Student: The target is a LuxR family transcriptional regulator from Bacteroidota.

Target sequence: MSKIHILIVEDDPFIAEDIREALTNIDYQVVGIAHTKIEAINLLEQTSPDIVLLDINLGDNLDGILIAEAINSDFQIPFLYLTSYSNKEIIDKVKHTLPMGYIVKPFDEADLFSAIEIAVSNYYKFNKTEALHLELINNTISNTITQKEFDILKDIYQGSTNNQMAETHFVSINTIKTHIKSIYEKLDVHSRSEVIIKLKTITNS

Starting minibinder: MKISKTSAFNLILVSFGPYERQNGEDIISELLEAFEDMEEGEEEYVDAEEVLEYFKEKFGDELEEYYDDFEDAVDLKEDL

This is the structural model for those sequences.
Amino acid sequence: MSKIHILIVEDDPFIAEDIREALTNIDYQVVGIAHTKIEAINLLEQTSPDIVLLDINLGDNLDGILIAEAINSDFQIPFLYLTSYSNKEIIDKVKHTLPMGYIVKPFDEADLFSAIEIAVSNYYKFNKTEALHLELINNTISNTITQKEFDILKDIYQGSTNNQMAETHFVSINTIKTHIKSIYEKLDVHSRSEVIIKLKTITNS
Amino acid sequence: MKISKTSAFNLILVSFGPYERQNGEDIISELLEAFEDMEEGEEEYVDAEEVLEYFKEKFGDELEEYYDDFEDAVDLKEDL
């Protein structure tokens, strides 16, 4: 079973462990914890994460910038900065590295979930991938995707929100959620981000 | 839905972060300032729809593409 792979970059080991526990509770997989820039670069190469959570205050914030630049140039995956409410000056210094967003500490598990899901969805919306093919998807599963479900999958892959899909298909948002639940069961996934990453993998083959 | 002020801030930042990324404007500073002005009193919790309406009034069409992302973020949090 494939989960979203997350790399945590945080120099405080107690904060890093709290983040790891929260991510595990919401069904993500932490593939590494880096406390330094060198550890972060090594783990990026070794673990191939789907998203990075990067503490904005890592070292003297120069290390965070260098990590972010490496992500953008060499790994091409989304990242989110972790910050505190009082770090406005540091945000101004790092925003040119083009994170998908920021998460303010302290956060609850549901905030973390929404942030990661939105970040992954928006990242691949702006960084286009190959078109989906229903036959390729159905070759990977036994309980096949219907044409109607495929229309919804295309919307998800293109970064549509549940509300946007409800409007596009002239149904209630609860009807969209029912279709999404069926799609999740057929694809053996548990989140929108897992759908997006799985479809990317199928099309990249 | 009632959410904490910190949660509202987090959902705003992740929803509107792409706008700053795409347009190069300093929207995060404006969001921080607007959020501090958004609540009047000592309440620790806010209504998510009121938060969205506040930002629609303050920023109007400037953030129109990302208001749907905020609603989606709230919905994802609620369904978790």
């Amino acid at each position: 079973m494939s989960k979203i792979h997350i790399l945590i970059v945080e120099d405080d080991p107690f904060i890093a462990e709290d983040i790891r526990e929260a991510l595990t509770n919401i069904d993500y997989q932490v593939v590494g914890i880096a406390h330094t820039k060198i550890e972060a670069i090594n783990l990026l190469e070794q673990t191939s994460p789907d998203i990075v959570l990067l503490d904005i205050n890592l070292g003297d914030n120069l290390d965070g910038i260098l990590i972010a630049e490496a992500i953008n140039s060499d790994f091409q995956i989304p990242f989110l900065y972790l910050t505190s409410y009082s770090n406005k000056e540091i945000i101004d210094k790092v925003k040119h590295t083009l994170p998908m967003g920021y998460i303010v500490k302290p956060f609850d598990e549901a905030d973390l979930f929404s942030a990661i899901e939105i970040a992954v969805s928006n990242y691949y919306k702006f960084n286009k991938t190959e078109a989906l093919h229903l036959e390729l998807i159905n070759n990977t599963i036994s309980n096949t995707i219907t044409q109607k479900e495929f229309d919804i999958l295309k919307d998800i892959y293109q970064g549509s929100t549940n509300n946007q899909m409800a409007e596009t298909h002239f149904v209630s948002i609860n009807t969209i959620k029912t279709h999404i639940k069926s799609i999740y069961e057929k694809l053996d996934v548990h989140s929108r981000s897992e759908v997006i990453i799985k479809l990317k993998t199928i099309t990249n083959s | 839905m009632k959410i904490s002020k910190t949660s509202a801030f987090n959902l705003i930042l992740v929803s509107f972060g792409p706008y700053e990324r795409q347009n190069g404007e300093d929207i995060i500073s404006e969001l921080l300032e607007a959020f501090e002005d958004m609540e009047e009193g000592e309440e620790e919790y806010v209504d998510a729809e009121e938060v969205l309406e506040y930002f629609k009034e303050k920023f109007g069409d400037e953030l129109e593409e990302y208001y749907d992302d905020f609603e989606d973020a709230v919905d994802l949090k609620e369904d978790l």

Tutor: Every structure and outcome here is a computed prediction, not a measurement.

Student: What happens in the first round, with the binder swaps L76->I and L80->R?

Tutor: They are predicted to be neutral, so the starting design remains our reference, the one to beat. I76 keeps leucine's contacts with target F113 and I118. R80 still lies against target I26 and F113, and trades contact with A110 for a salt bridge to D27, without a net gain.

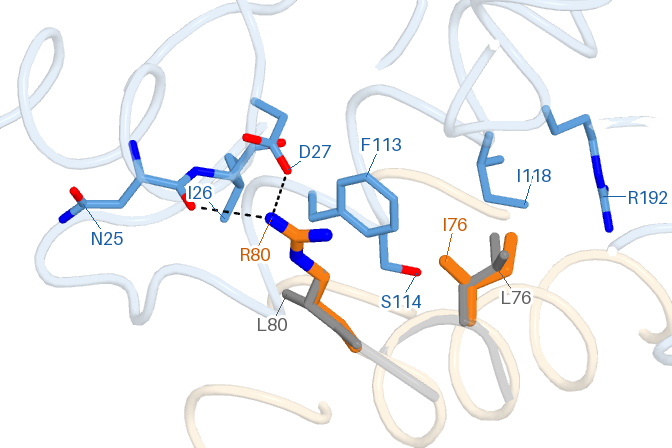
L76->I and L80->R, with old side chains gray, new ones orange, and target residues including I26, D27 and F113 blue. Only one of the repeated predictions is pictured each time, with dashes for its possible hydrogen bonds; the text follows the consensus of the predictions, so the two can differ.

Student: And S7->N with K77->R?

Tutor: The pair ranks better and becomes the reference. S7 hydrogen-bonds to target D111, whereas N7 also reaches D108. R77 keeps lysine's salt bridges to both aspartates. Arginine's broad charged group may suit this acidic patch, but either swap could be responsible.

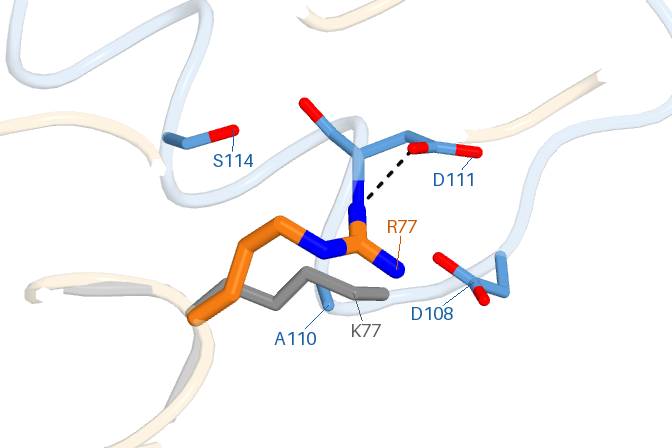
K77->R beside target D108, A110 and D111.

Student: What about N7->S, D37->E and R77->Y?

Tutor: These are expected to hurt. Tyrosine gives up the salt bridges to rest on target S114 and I118, and the binder sits differently. Binder position 37 makes no lasting contact either way, so the lost charge is a likelier cause.

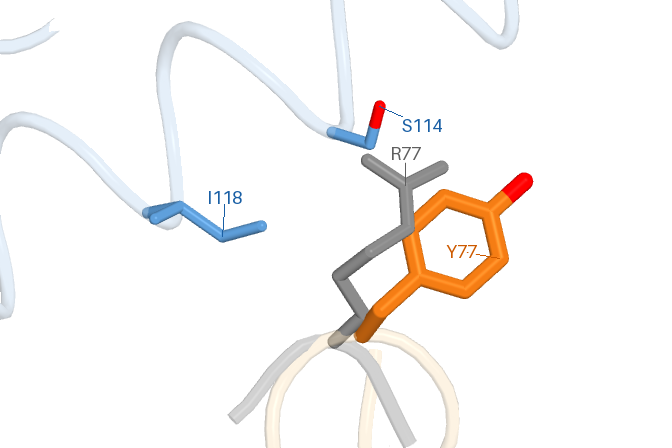
R77->Y near target S114 and I118, with the old binder overlaid on the new pose.

Student: How do N10->Y and P18->M fare?

Tutor: They rank far worse. N10, in the binder's first helix, hydrogen-bonds to target D111 and the backbone of V104. Tyrosine may be too bulky there, but the variant has no reliable predicted placement, so its contacts cannot be read.

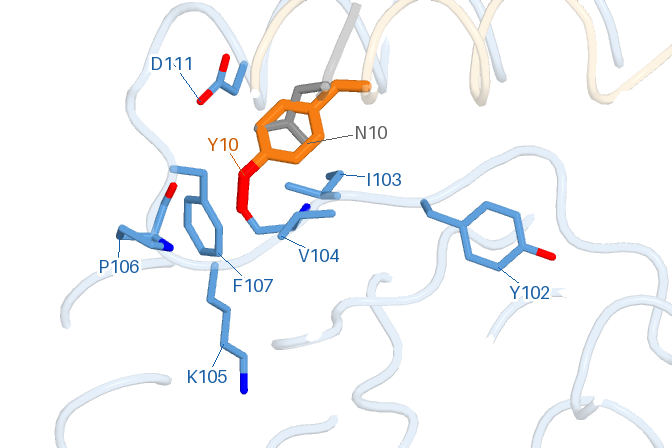
N10->Y with target I103, V104 and D111.

Student: Suppose the swaps are N10->G and D69->E?

Tutor: That is predicted to weaken binding. Glycine loses both of asparagine's hydrogen bonds and only grazes the target, while E69 preserves the bond to target N122. This suggests that losing N10 is the cost.

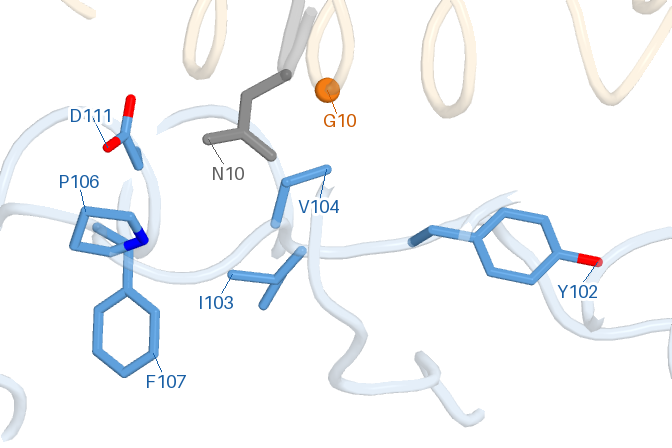
N10->G near target Y102, V104 and D111.

Student: What does N7->R with P18->M do?

Tutor: It ranks worse. R7 replaces hydrogen bonds to target D108 and D111 with a salt bridge to D108 alone. M18 adds contact with target F126, though removing proline may loosen the binder's loop. Either could explain the decline.

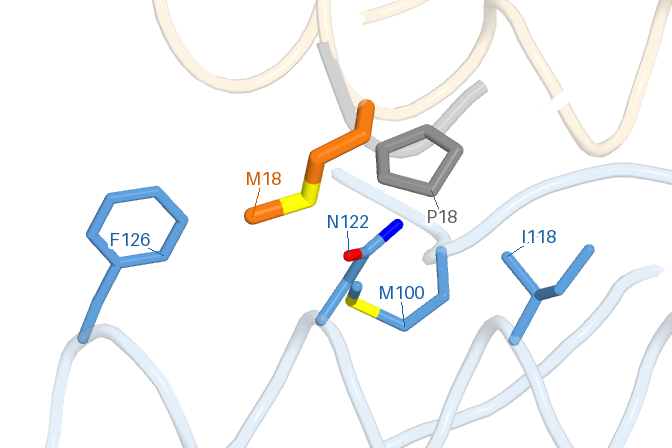
P18->M beside target M100, N122 and F126.

Student: And the round with D68->S and E71->Q?

Tutor: It is predicted to be strongly deleterious. In the binder's fourth helix, D68 hydrogen-bonds to target Q164 and E71 to target N163. Both bonds disappear, with little contact in their place, which probably contributes.

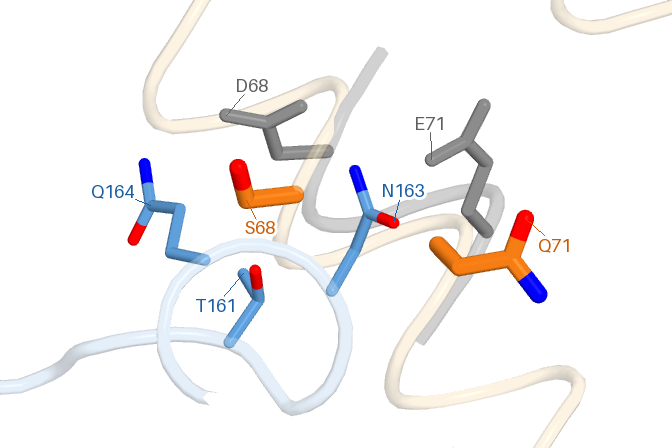
D68->S and E71->Q near target T161, N163 and Q164.

Student: How about E20->F, S29->D and R77->K?

Tutor: That design is predicted to bind far worse. K77 retains the salt bridges, and F20 hardly reaches the target. S29 lies against target K88, whereas D29 pairs with target K95 but approaches the like-charged D92. Binder N7 and N10 also each lose a hydrogen bond. Repulsion and an exposed oily ring may both matter.

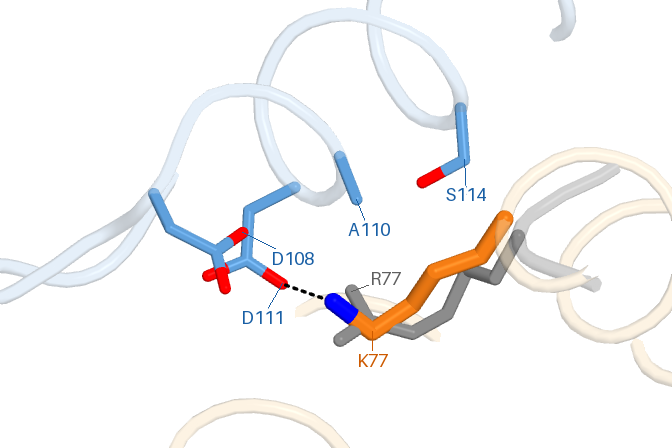
R77->K with target D108, A110 and D111.

Student: What comes of Q22->L, D69->L and D75->E?

Tutor: Together they rank worse. L22 still touches target F126, but L69 cannot keep the hydrogen bond to target N122. E75 loses aspartate's links to target N162 and K177, hinting that length matters there as well as charge.

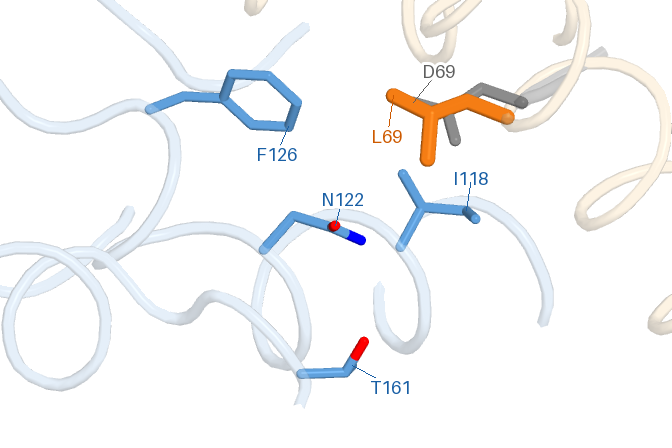
D69->L near target I118 and N122.

Student: And D69->S with E71->Q?

Tutor: Predicted binding weakens. The hydrogen bonds to target N122 and N163 go, although Q71 still touches the latter, and binder D75 loses its bond to target N162. These polar losses may add up.

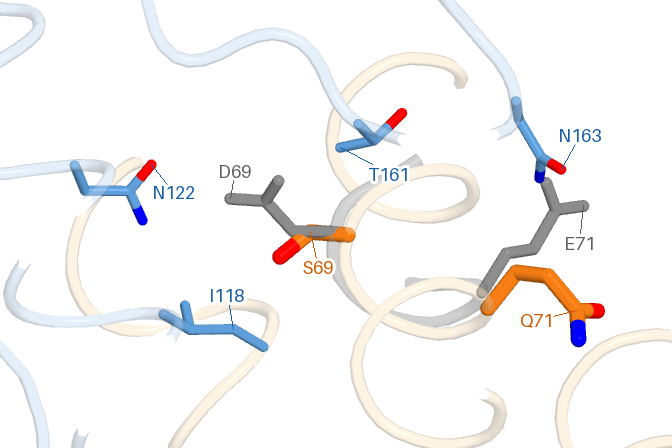
D69->S and E71->Q beside target I118, N122 and N163.

Student: What if we combine P18->G, Q22->E and R77->Y?

Tutor: The combination is predicted to be deleterious. The binder's loop residues let go of target M100, N122 and F126, while Y77 exchanges the salt bridges for contact with target I118. The binder shifts again, as in the earlier round with this tyrosine.

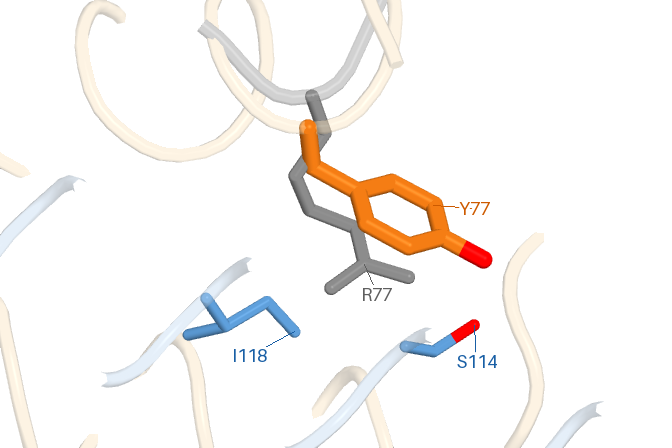
R77->Y by target S114 and I118, with the old binder superimposed on the new pose.

Student: How does D69->T with R77->V compare?

Tutor: It ranks far worse than the reference. T69 leaves target N122 for I118. V77 still touches target A110 but, being short and uncharged, cannot pair with D108 or D111, a plausible source of the drop.

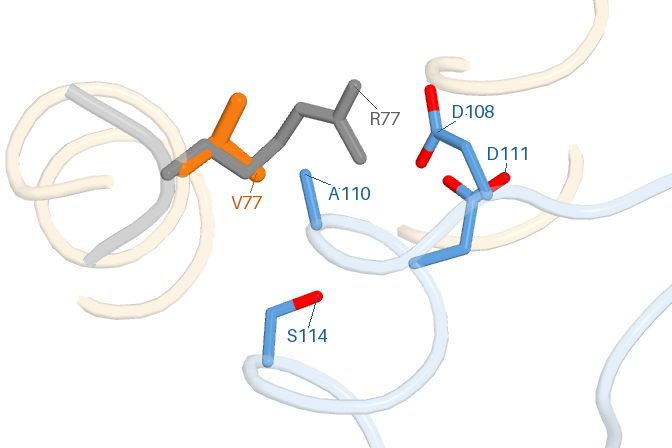
R77->V beside target D108, A110 and D111.

Student: What about D68->I, D69->E and E71->S?

Tutor: Predicted binding is about unchanged. I68 rests against target Q164 without the hydrogen bond, E69 keeps the bond to target N122, and S71 only brushes target N163. The original bonds from binder positions 68 and 71 therefore seem dispensable in some combinations.

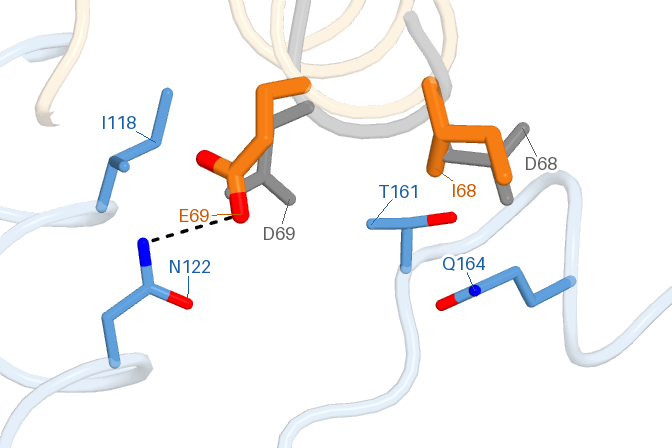
D68->I and D69->E near target N122 and Q164.

Student: And D68->V, D69->G and E71->M at those same positions?

Tutor: These are expected to hurt greatly. The hydrogen bonds to target Q164, N122 and N163 all vanish, and neither V68 nor M71 finds a stable contact. Glycine may also destabilize the helix.

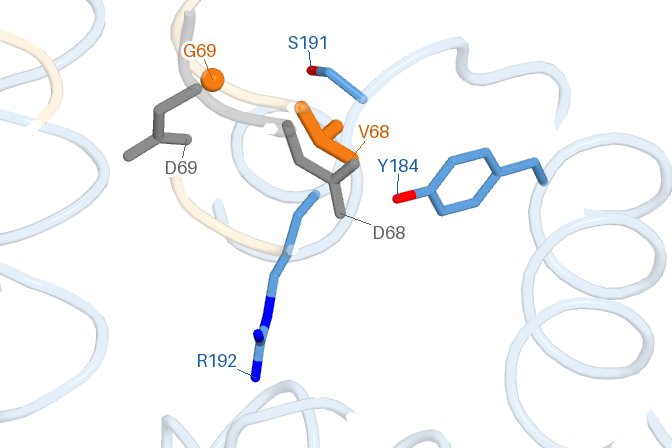
D68->V and D69->G with target Y184, S191 and R192, the old binder overlaid on the new pose.

Student: What do N7->S, F9->L and D69->T give?

Tutor: They are predicted to strengthen binding, and this becomes the reference. F9 merely skims target S86, whereas L9 settles against Y85 and V104 on the target. T69 trades the bond to target N122 for contact with I118, and S7 keeps only the bond to target D111. Better nonpolar fit may outweigh the lost bonds, though no swap is tested alone. Since S7 and T69 appear here, their earlier poor showings more likely reflect losing R77.

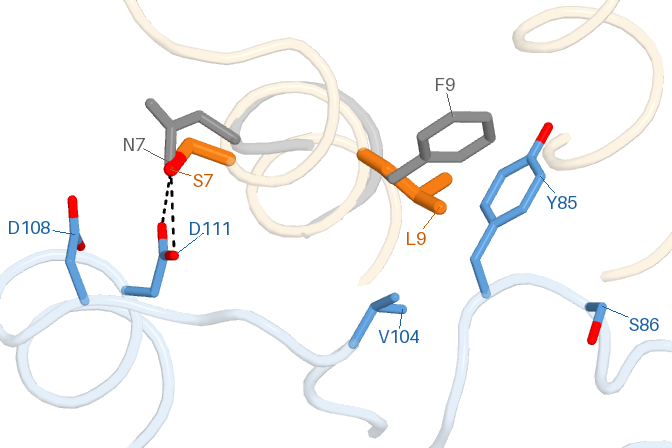
N7->S and F9->L beside target Y85, V104 and D111.

Student: Which design is best overall?

Tutor: This one, which ranks far better than the start. It carries F9->L, D69->T and K77->R, with position 7 back to serine.

Final sequence: MKISKTSALNLILVSFGPYERQNGEDIISELLEAFEDMEEGEEEYVDAEEVLEYFKEKFGDELEEYYDTFEDAVDLREDL

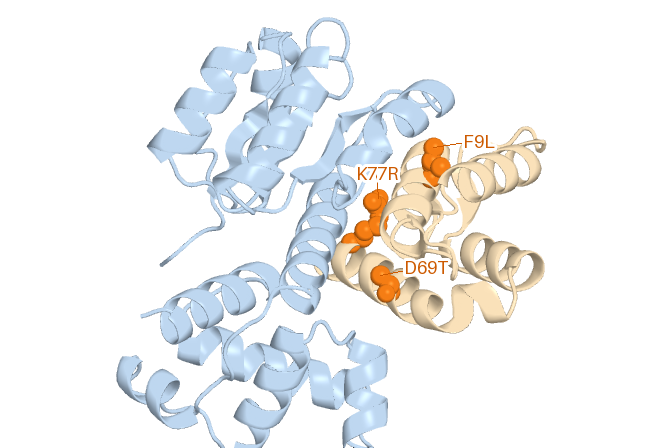
The final complex, with the target pale blue, the binder pale orange, and side chains differing from the start as orange spheres.

Student: So what does this target want from a binder?

Tutor: The predictions favor two helices mixing nonpolar fit with matched polar groups. On the binder's first helix, that means a small hydrogen-bonding residue at 7 facing target D111, leucine at 9 against target Y85 and V104, and asparagine at 10 bonding to target D111 and the V104 backbone.

On the fourth helix, they favor a positive residue at 77, arginine in the best design, for target D108 and D111. Binder aspartates 72, 75 and 79 meet target R192 and K177, while aliphatic stretches at 76 and 80 cover target F113. Positions 68, 69 and 71 tolerate some change, but fare poorly when hydrogen bonds go with little replacing them.

Judging from combined swaps, the things to avoid are an uncharged residue at 77, tyrosine or glycine at 10 and, less certainly, replacing the binder's P18 or lengthening its D75.